# Substitutions in a nanobody designed against ribosomal protein L14e

The target is the archaeal 50S ribosomal protein L14e.

Target sequence: MVVERGRVCTKLLGREAGNICAITERVDKNFAMVVGPNVRKRRCNITHLELHDTKLELPDEASDDDFINELTKMIQ

Starting nanobody, numbered sequentially rather than by an antibody scheme: EVQLVESGGGLVQAGGSLRLSCVASGITTGSLAGAWYRQPPGNERDWVATIFSKNTFYADSVKGRFTVSRDNAKNTLYLQMNSLEPEDTATYYCWDQLRQIWGQGTLVTVSS

Folding the sequences together gives this model.
């Protein structure tokens, strides 16, 4: 699975573990920014993410709220 | 309004099995987007398992012993717990990510 903007993931560790999120950008080889309906926007170690084979297809100008809305639709 | 009610908790000896249920009432659209958490006595609530679309995910401490599943027709989330250990003693909560609501919890006590 590619670590990229739009990649759907599940957080594996921390108090937000088990919650769905998506990568908004890759920060470096070890970290990515993530956001989700119950996941605060922050840097997350890529090894603490379970990457899914699903990618959100959103415009480049999409907001964090747009990502959250699409994730909410997906888990319905 | 949607409410989640857990059941199936109780006292079980180490090595035993238990199946928890979380029934959602008041769901009119969508499915239960569920996870299980647990709160051991005197500790913080920890994530246990999540069922997301076609996939399931587990905390390292329960992998291979616990299985999460759901029945969308019954709006019910399940947690099958096998090979229970005293460290699994906790109040278990279900969580609906879509609606951001918790159940009231069901107590599991594993005796040695």
């Amino acid at each position: 699975m590619v670590v990229e903007r739009g990649r759907v993931c599940t957080k594996l560790l921390g108090r937000e573990a088990g919650n769905i999120c998506a990568i908004t950008e890759r920060v470096d080889k070890n970290f990515a920014m993530v956001v989700g309906p119950n996941v605060r926007k922050r840097r997350c170690n890529i090894t603490h993410l379970e990457l899914h084979d699903t990618k959100l297809e959103l415009p480049d100008e999409a907001s964090d709220d747009d990502f959250i809305n699409e994730l909410t639709k997906m888990i319905q | 309004e949607v409410q989640l009610v857990e059941s199936g908790g109780g006292l079980v000896q180490a090595g035993g099995s238990l199946r928890l249920s979380c029934v959602a009432s008041g769901i009119t659209t969508g499915s239960l987007a569920g996870a299980w958490y647990r709160q051991p006595p005197g500790n913080e609530r920890d994530w246990v398992a999540t069922i997301f679309s076609k996939n399931t995910f587990y905390a390292d401490s329960v992998k291979g012993r616990f299985t999460v599943s759901r029945d969308n027709a019954k709006n019910t989330l399940y947690l099958q717990m096998n090979s229970l250990e005293p460290e699994d003693t906790a109040t278990y909560y279900c969580w609906d990510q879509l609606r951001q609501i918790w159940g009231q919890g069901t107590l599991v006590t594993v005796s040695s």

All structures and binding outcomes described here are computational predictions, not measurements.

## Design 1: T50A and L98F

The binder with T50A and L98F is predicted to underperform the template, meaning the best design so far, here the starting nanobody. In the template, T50 in CDR2 hydrogen-bonds to the backbone of target G18, and L98 in CDR3 rests against target T72, I75 and Q76. Alanine cannot supply that side-chain bond, a possible cause of the decline, but the variant has no reliable pose from which to judge either substitution.

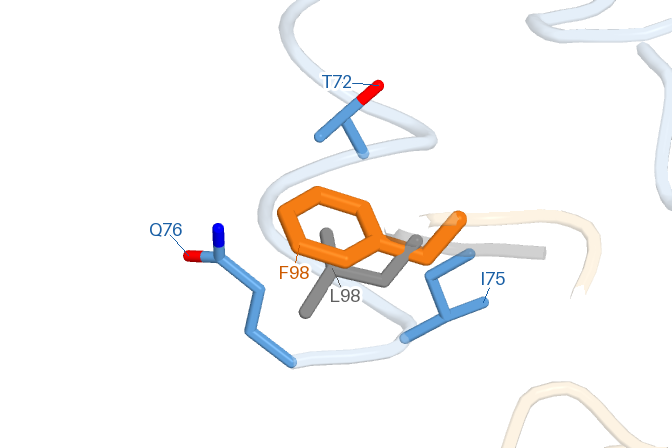
Binder substitution L98F beside target T72, I75 and Q76, with the old side chain gray, the new one orange and target residues blue. In every panel, a dashed line is a polar contact in that particular model; some don't hold up in repeat predictions, and the text doesn't count them.

## Design 2: F52S and Q100V

Together, F52S and Q100V neither help nor hurt predicted binding appreciably. F52 in CDR2 covers a largely hydrophobic patch of target V8, I20, H52, M74 and I75, whereas S52 only grazes target L12 and E50. In CDR3, Q100 hydrogen-bonds to target N38, while V100 just brushes target I75. The binder docks differently, so the tie does not show that either original residue is dispensable in the original pose. The template is unchanged.

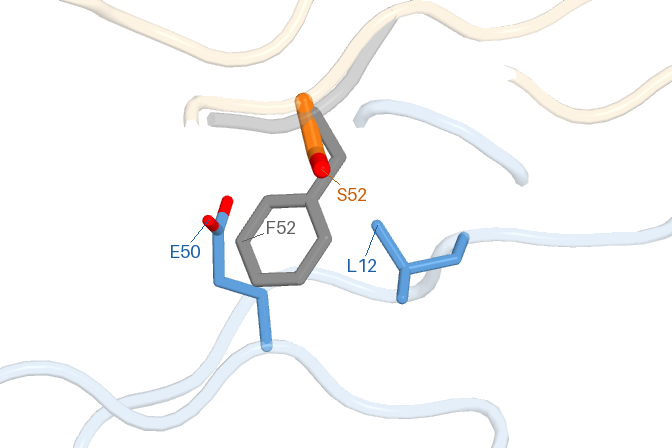
F52S near target L12 and E50, with the old binder superposed on the new pose.

## Design 3: F52M, Q97G and L98N

F52M, Q97G and L98N likely make a poorer binder than the template. Q97 in CDR3 normally hydrogen-bonds to the backbone of target G18 and I20, and glycine has no side chain to do so. The other substitutions remove the aromatic ring at binder position 52 and put a polar amide where leucine meets the target helix. Any of these could matter, and the variant cannot be placed with confidence.

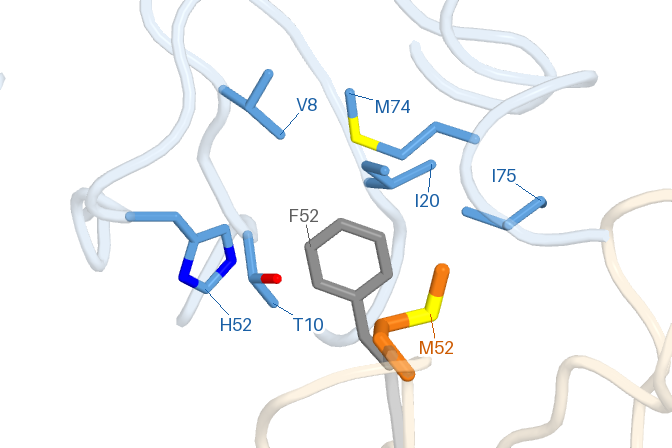
F52M, superposed on the template pose, among target V8, I20, H52, M74 and I75.

## Design 4: A33L and F57L

The binder with A33L and F57L is expected to bind less well than the template. Before substitution, A33 in CDR1 contacts target I75, and F57 in CDR2 lies across target T10, E50 and H52. Leucine adds bulk at the first site and replaces a flat ring at the second. Crowding near target I75 is conceivable, but no dependable pose is available to confirm it.

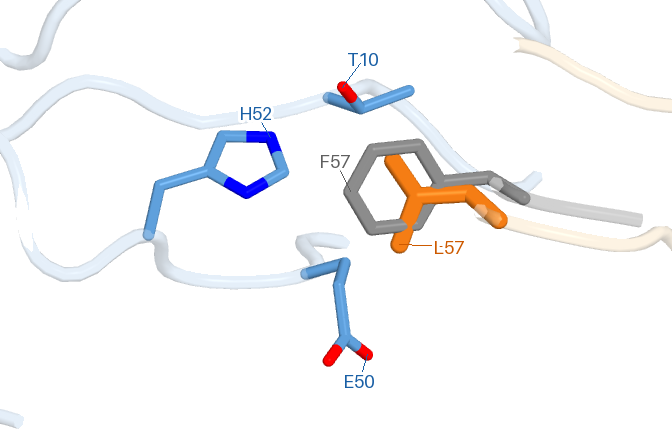
F57L beside target T10, E50 and H52.

## Design 5: N55T and L98F

Combining N55T with L98F greatly helps predicted binding, and this design becomes the template. F98 keeps leucine's contacts with target T72 and I75, gives up target Q76 and reaches target P37 and L71. In CDR2, N55 only skims target H52, and T55 makes no consistent contact. Elsewhere, binder S31 gains a backbone-to-backbone hydrogen bond with target I75, and binder Q97 settles against target I20.

The larger ring plausibly fills the nonpolar space between the target's helix and its P37 loop, although neither substitution is tested alone. Since design 1 also contains L98F, T50A now looks the likelier liability there.

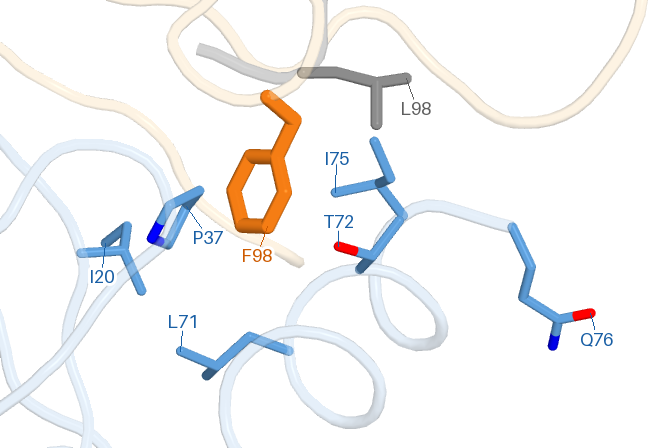
L98F among target I20, P37, L71, T72, I75 and Q76.

## Design 6: T29L and G30N

With T29L and G30N, the nanobody is likely a far poorer binder than the template. Both original CDR1 residues are peripheral: T29 lightly touches target Q76, and G30 target I75 and Q76. The variant yields no trustworthy pose, and such faint contacts do not explain so large a decline. A change in loop shape is one possibility.

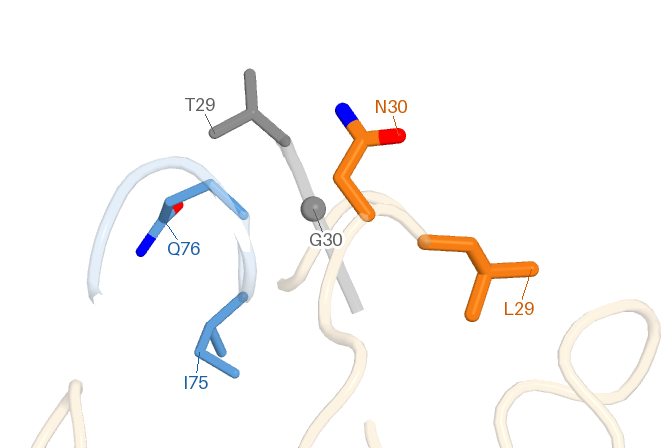
G30N and T29L near target I75 and Q76.

## Design 7: T50M and F57T

The binder with T50M and F57T falls short of the template in predicted binding. M50 lies against target T10 and I20 but lacks threonine's hydrogen bond to the backbone of target G18. T57 retains contact with target T10 and E50 and releases target H52, which binder T55 takes up. Binder framework residue Y37 also loses its hydrogen bond to target N19. The added nonpolar contact may not repay the lost polar bonds.

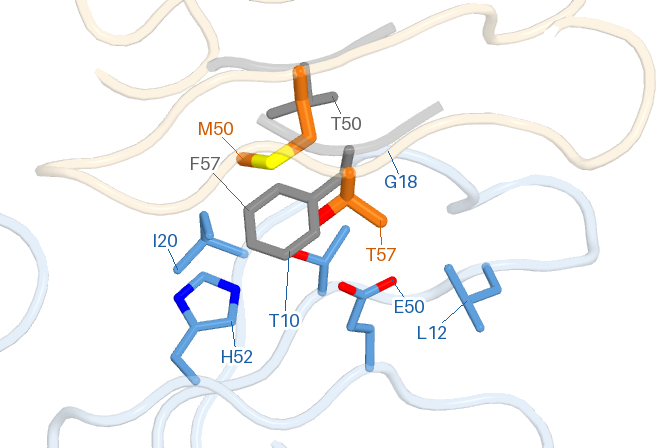
F57T and T50M with target T10, G18, I20, E50 and H52.

## Design 8: S31G and F52L

Introducing S31G and F52L severely hurts modelled binding. In the template, the backbone of binder S31 bonds to that of target I75, and binder F52 contacts target I20, H52, M74 and I75. Glycine can still form a backbone bond but may loosen CDR1, while leucine may cover the patch less fully than a ring. Both ideas are tentative, because the variant's placement is uncertain.

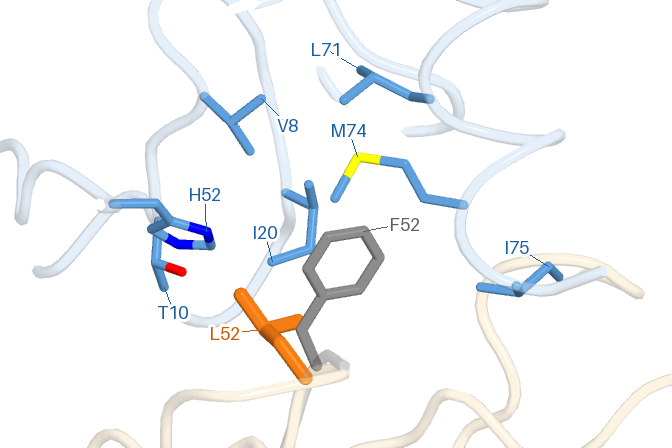
F52L, overlaid on the template pose, with target I20, H52, M74 and I75.

## Design 9: T29S and F52Y

T29S and F52Y likely give a much weaker binder than the template. S29 grazes target Q76 just as threonine does. Y52 preserves the contacts with target I20, H52, M74 and I75 and adds a hydrogen bond to the backbone of target L71. The contacts therefore do not account for the outcome. Stripping water from a hydroxyl in a hydrophobic site may cost more than the new bond returns, although T29S could also be responsible.

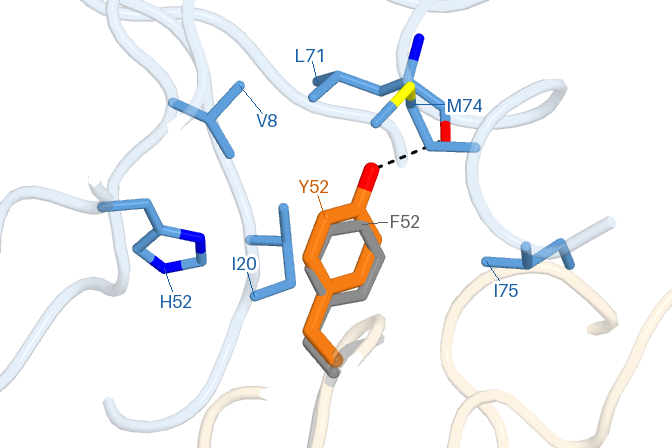
F52Y among target I20, H52, L71, M74 and I75.

## Design 10: G30S and S53L

The binder with G30S and S53L is predicted to outbind the template, and both substitutions are carried forward. S53 in CDR2 has no stable partner, whereas L53 packs against target M74 and I75. S30, like glycine, only brushes target I75 and Q76. The backbone bond to target I75 passes from binder S31 to L32, which also leans on that residue. Wider hydrophobic coverage of the target helix is a reasonable explanation, though G30S may contribute by adjusting CDR1.

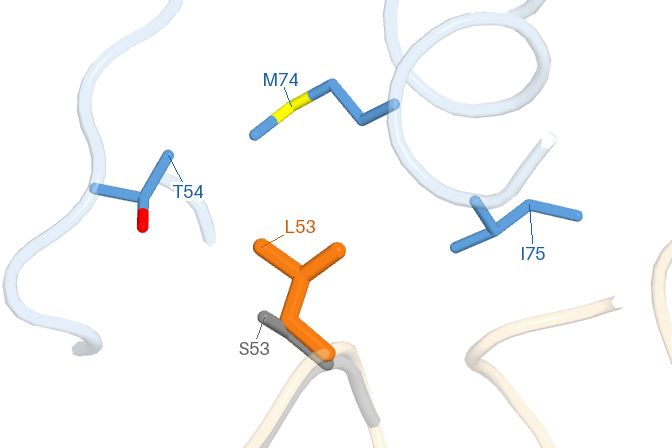
S53L beside target T54, M74 and I75.

## Design 11: T28P, T56I and F57V

T28P, T56I and F57V jointly help predicted binding, and all three enter the template. Binder positions 28 in CDR1 and 56 in CDR2 make no lasting target contact before or after substitution. V57 keeps target T10 and E50 but leaves target H52, which binder T55 now contacts.

Binder T50 gains packing against target I20, and binder S31 hydrogen-bonds to the backbone of target I75, while binder L32 and A33 lose their close contacts there. These exchanges offer no clear cause. Proline and the β-branched residues restrict backbone motion and might steady the loops.

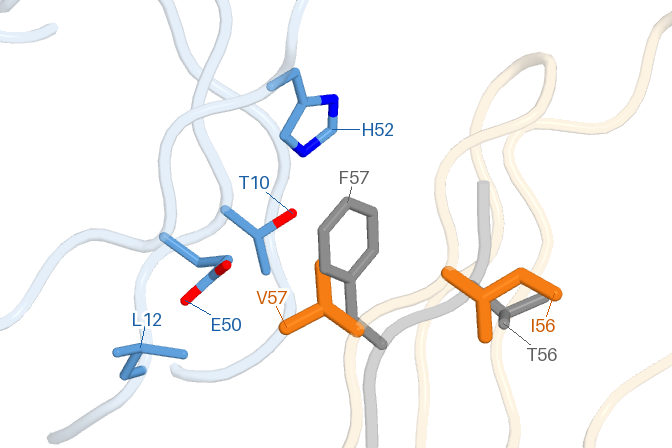
F57V and T56I with target T10, L12, E50 and H52.

## Design 12: A33G and T50L

With A33G and T50L, the nanobody likely binds far less well than the template. G33 loses alanine's faint contact with target I75. L50 touches target G18 but forfeits both the hydrogen bond to its backbone and the contact with target I20. Binder W47 trades its packing against target T10 and A17 for a bond to the backbone of target L12, and binder S31 loses its bond to target I75.

Designs with alanine, methionine or leucine at binder position 50 all fare worse. This suggests a need for threonine's hydroxyl, although each carries a second substitution.

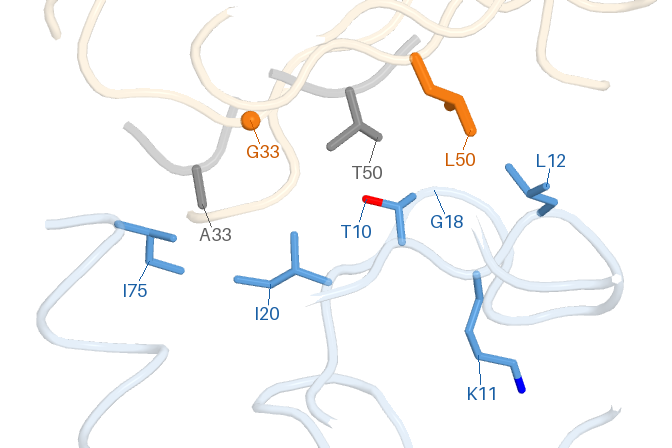
T50L and A33G with target T10, L12, G18, I20 and I75.

## Design 13: L32F and F98Q

The binder with L32F and F98Q is predicted to underperform the template by a wide margin. Binder position 32 only skims target I75 with either side chain. F98 spans target I20, P37, L71, T72 and I75, but Q98 reaches only target I75 and Q76. Binder L53 also loses its hold on the helix, and binder Q97 its bond to target G18. A polar amide seems a poor replacement for the ring in this mostly nonpolar site.

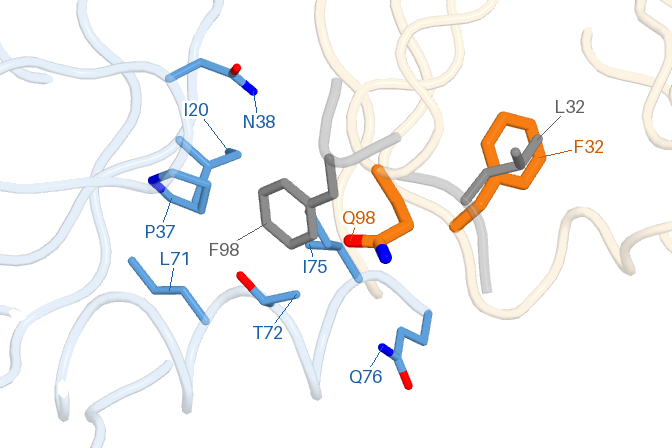
F98Q and L32F with target I20, P37, L71, T72, I75 and Q76.

## Design 14: F52W and Q97R

Pairing F52W with Q97R sharply reduces computed binding. In the template, binder F52 fits against target V8, I20, H52 and I75, while binder Q97 bonds to the backbone of target G18 and I20 and, through its own backbone, to target N38. Tryptophan may be too bulky, and arginine is longer than glutamine, charged and without its side-chain acceptor. No credible pose emerges to distinguish these explanations.

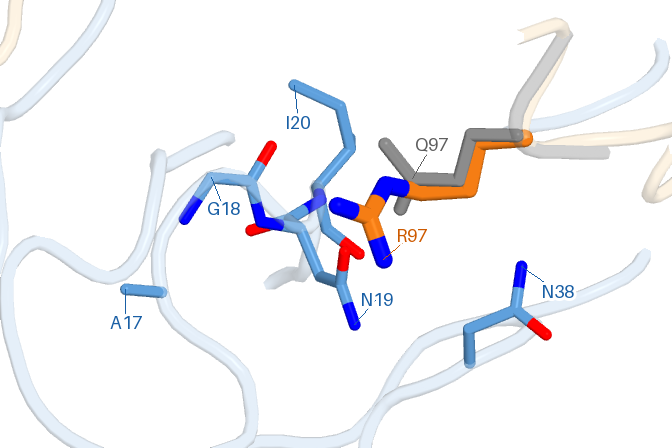
Q97R, superposed on the template pose, near target A17, G18, N19, I20 and N38.

## Design 15: L32M and F98P

L32M and F98P likely produce a far poorer binder than the template. M32 loses leucine's marginal contact with target I75, and P98 retains only target I75 from the site that phenylalanine fills. Binder L53 again disengages from the helix, and binder Q97 no longer packs against target I20. Proline lacks the ring's reach and may also distort CDR3.

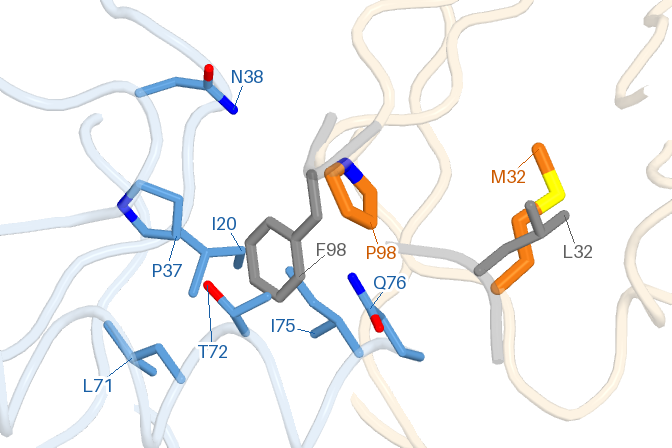
F98P and L32M with target I20, P37, L71, T72 and I75.

## Design 16: S31K, L53F and F98V

The binder with S31K, L53F and F98V is expected to bind much more weakly than the template. K31 loses serine's hydrogen bond to the backbone of target I75, F53 keeps target M74 but not I75, and V98 contacts only target I75. As in designs 13 and 15, binder A33 regains packing against target I75 without rescuing the design. Hydrophobicity without reach appears insufficient at binder position 98, though the other substitutions may share the cost.

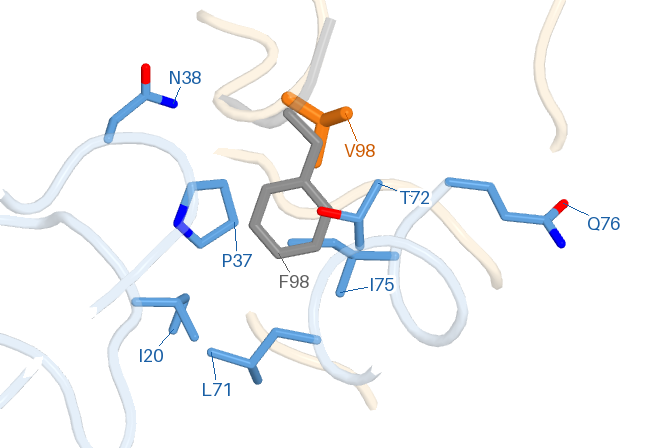
F98V among target I20, P37, L71, T72 and I75.

## Final design and predicted preferences of the target

Design 11 is the best overall, with far better predicted binding than the starting nanobody and a confidently modelled interface. It carries T28P, G30S, S53L, N55T, T56I, F57V and L98F.

Final sequence: EVQLVESGGGLVQAGGSLRLSCVASGIPTSSLAGAWYRQPPGNERDWVATIFLKTIVYADSVKGRFTVSRDNAKNTLYLQMNSLEPEDTATYYCWDQFRQIWGQGTLVTVSS

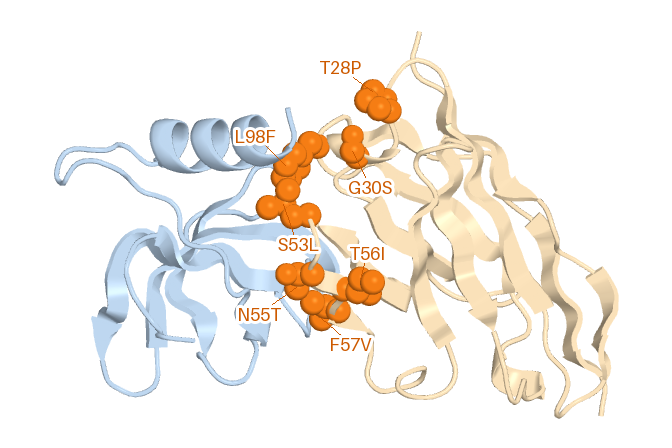
The final complex, with the target pale blue, the binder pale orange and side chains that differ from the start shown as orange spheres.

Because every design combines substitutions, preferences at single positions are inferences. The predictions favor hydrophobic coverage around target I20 and the helix bearing target I75: phenylalanine at binder positions 98 and 52, and leucine at 53. They also favor neutral polar side chains that bond to the target backbone, namely binder T50 to target G18, binder Q97 to target G18 and I20, and binder S31 to target I75.

At the edges, valine suffices at binder position 57, and binder Q100 bonds to target N38. Binder framework residues Y37 and W47, never varied, supply hydrogen bonds and aromatic packing, respectively, around target A17.

The predictions disfavor small or polar residues at binder position 98, nonpolar residues at 50, and glycine or arginine at 97. They also argue for caution at position 29 and against replacing F52 in this pose, even with a tyrosine that adds a hydrogen bond.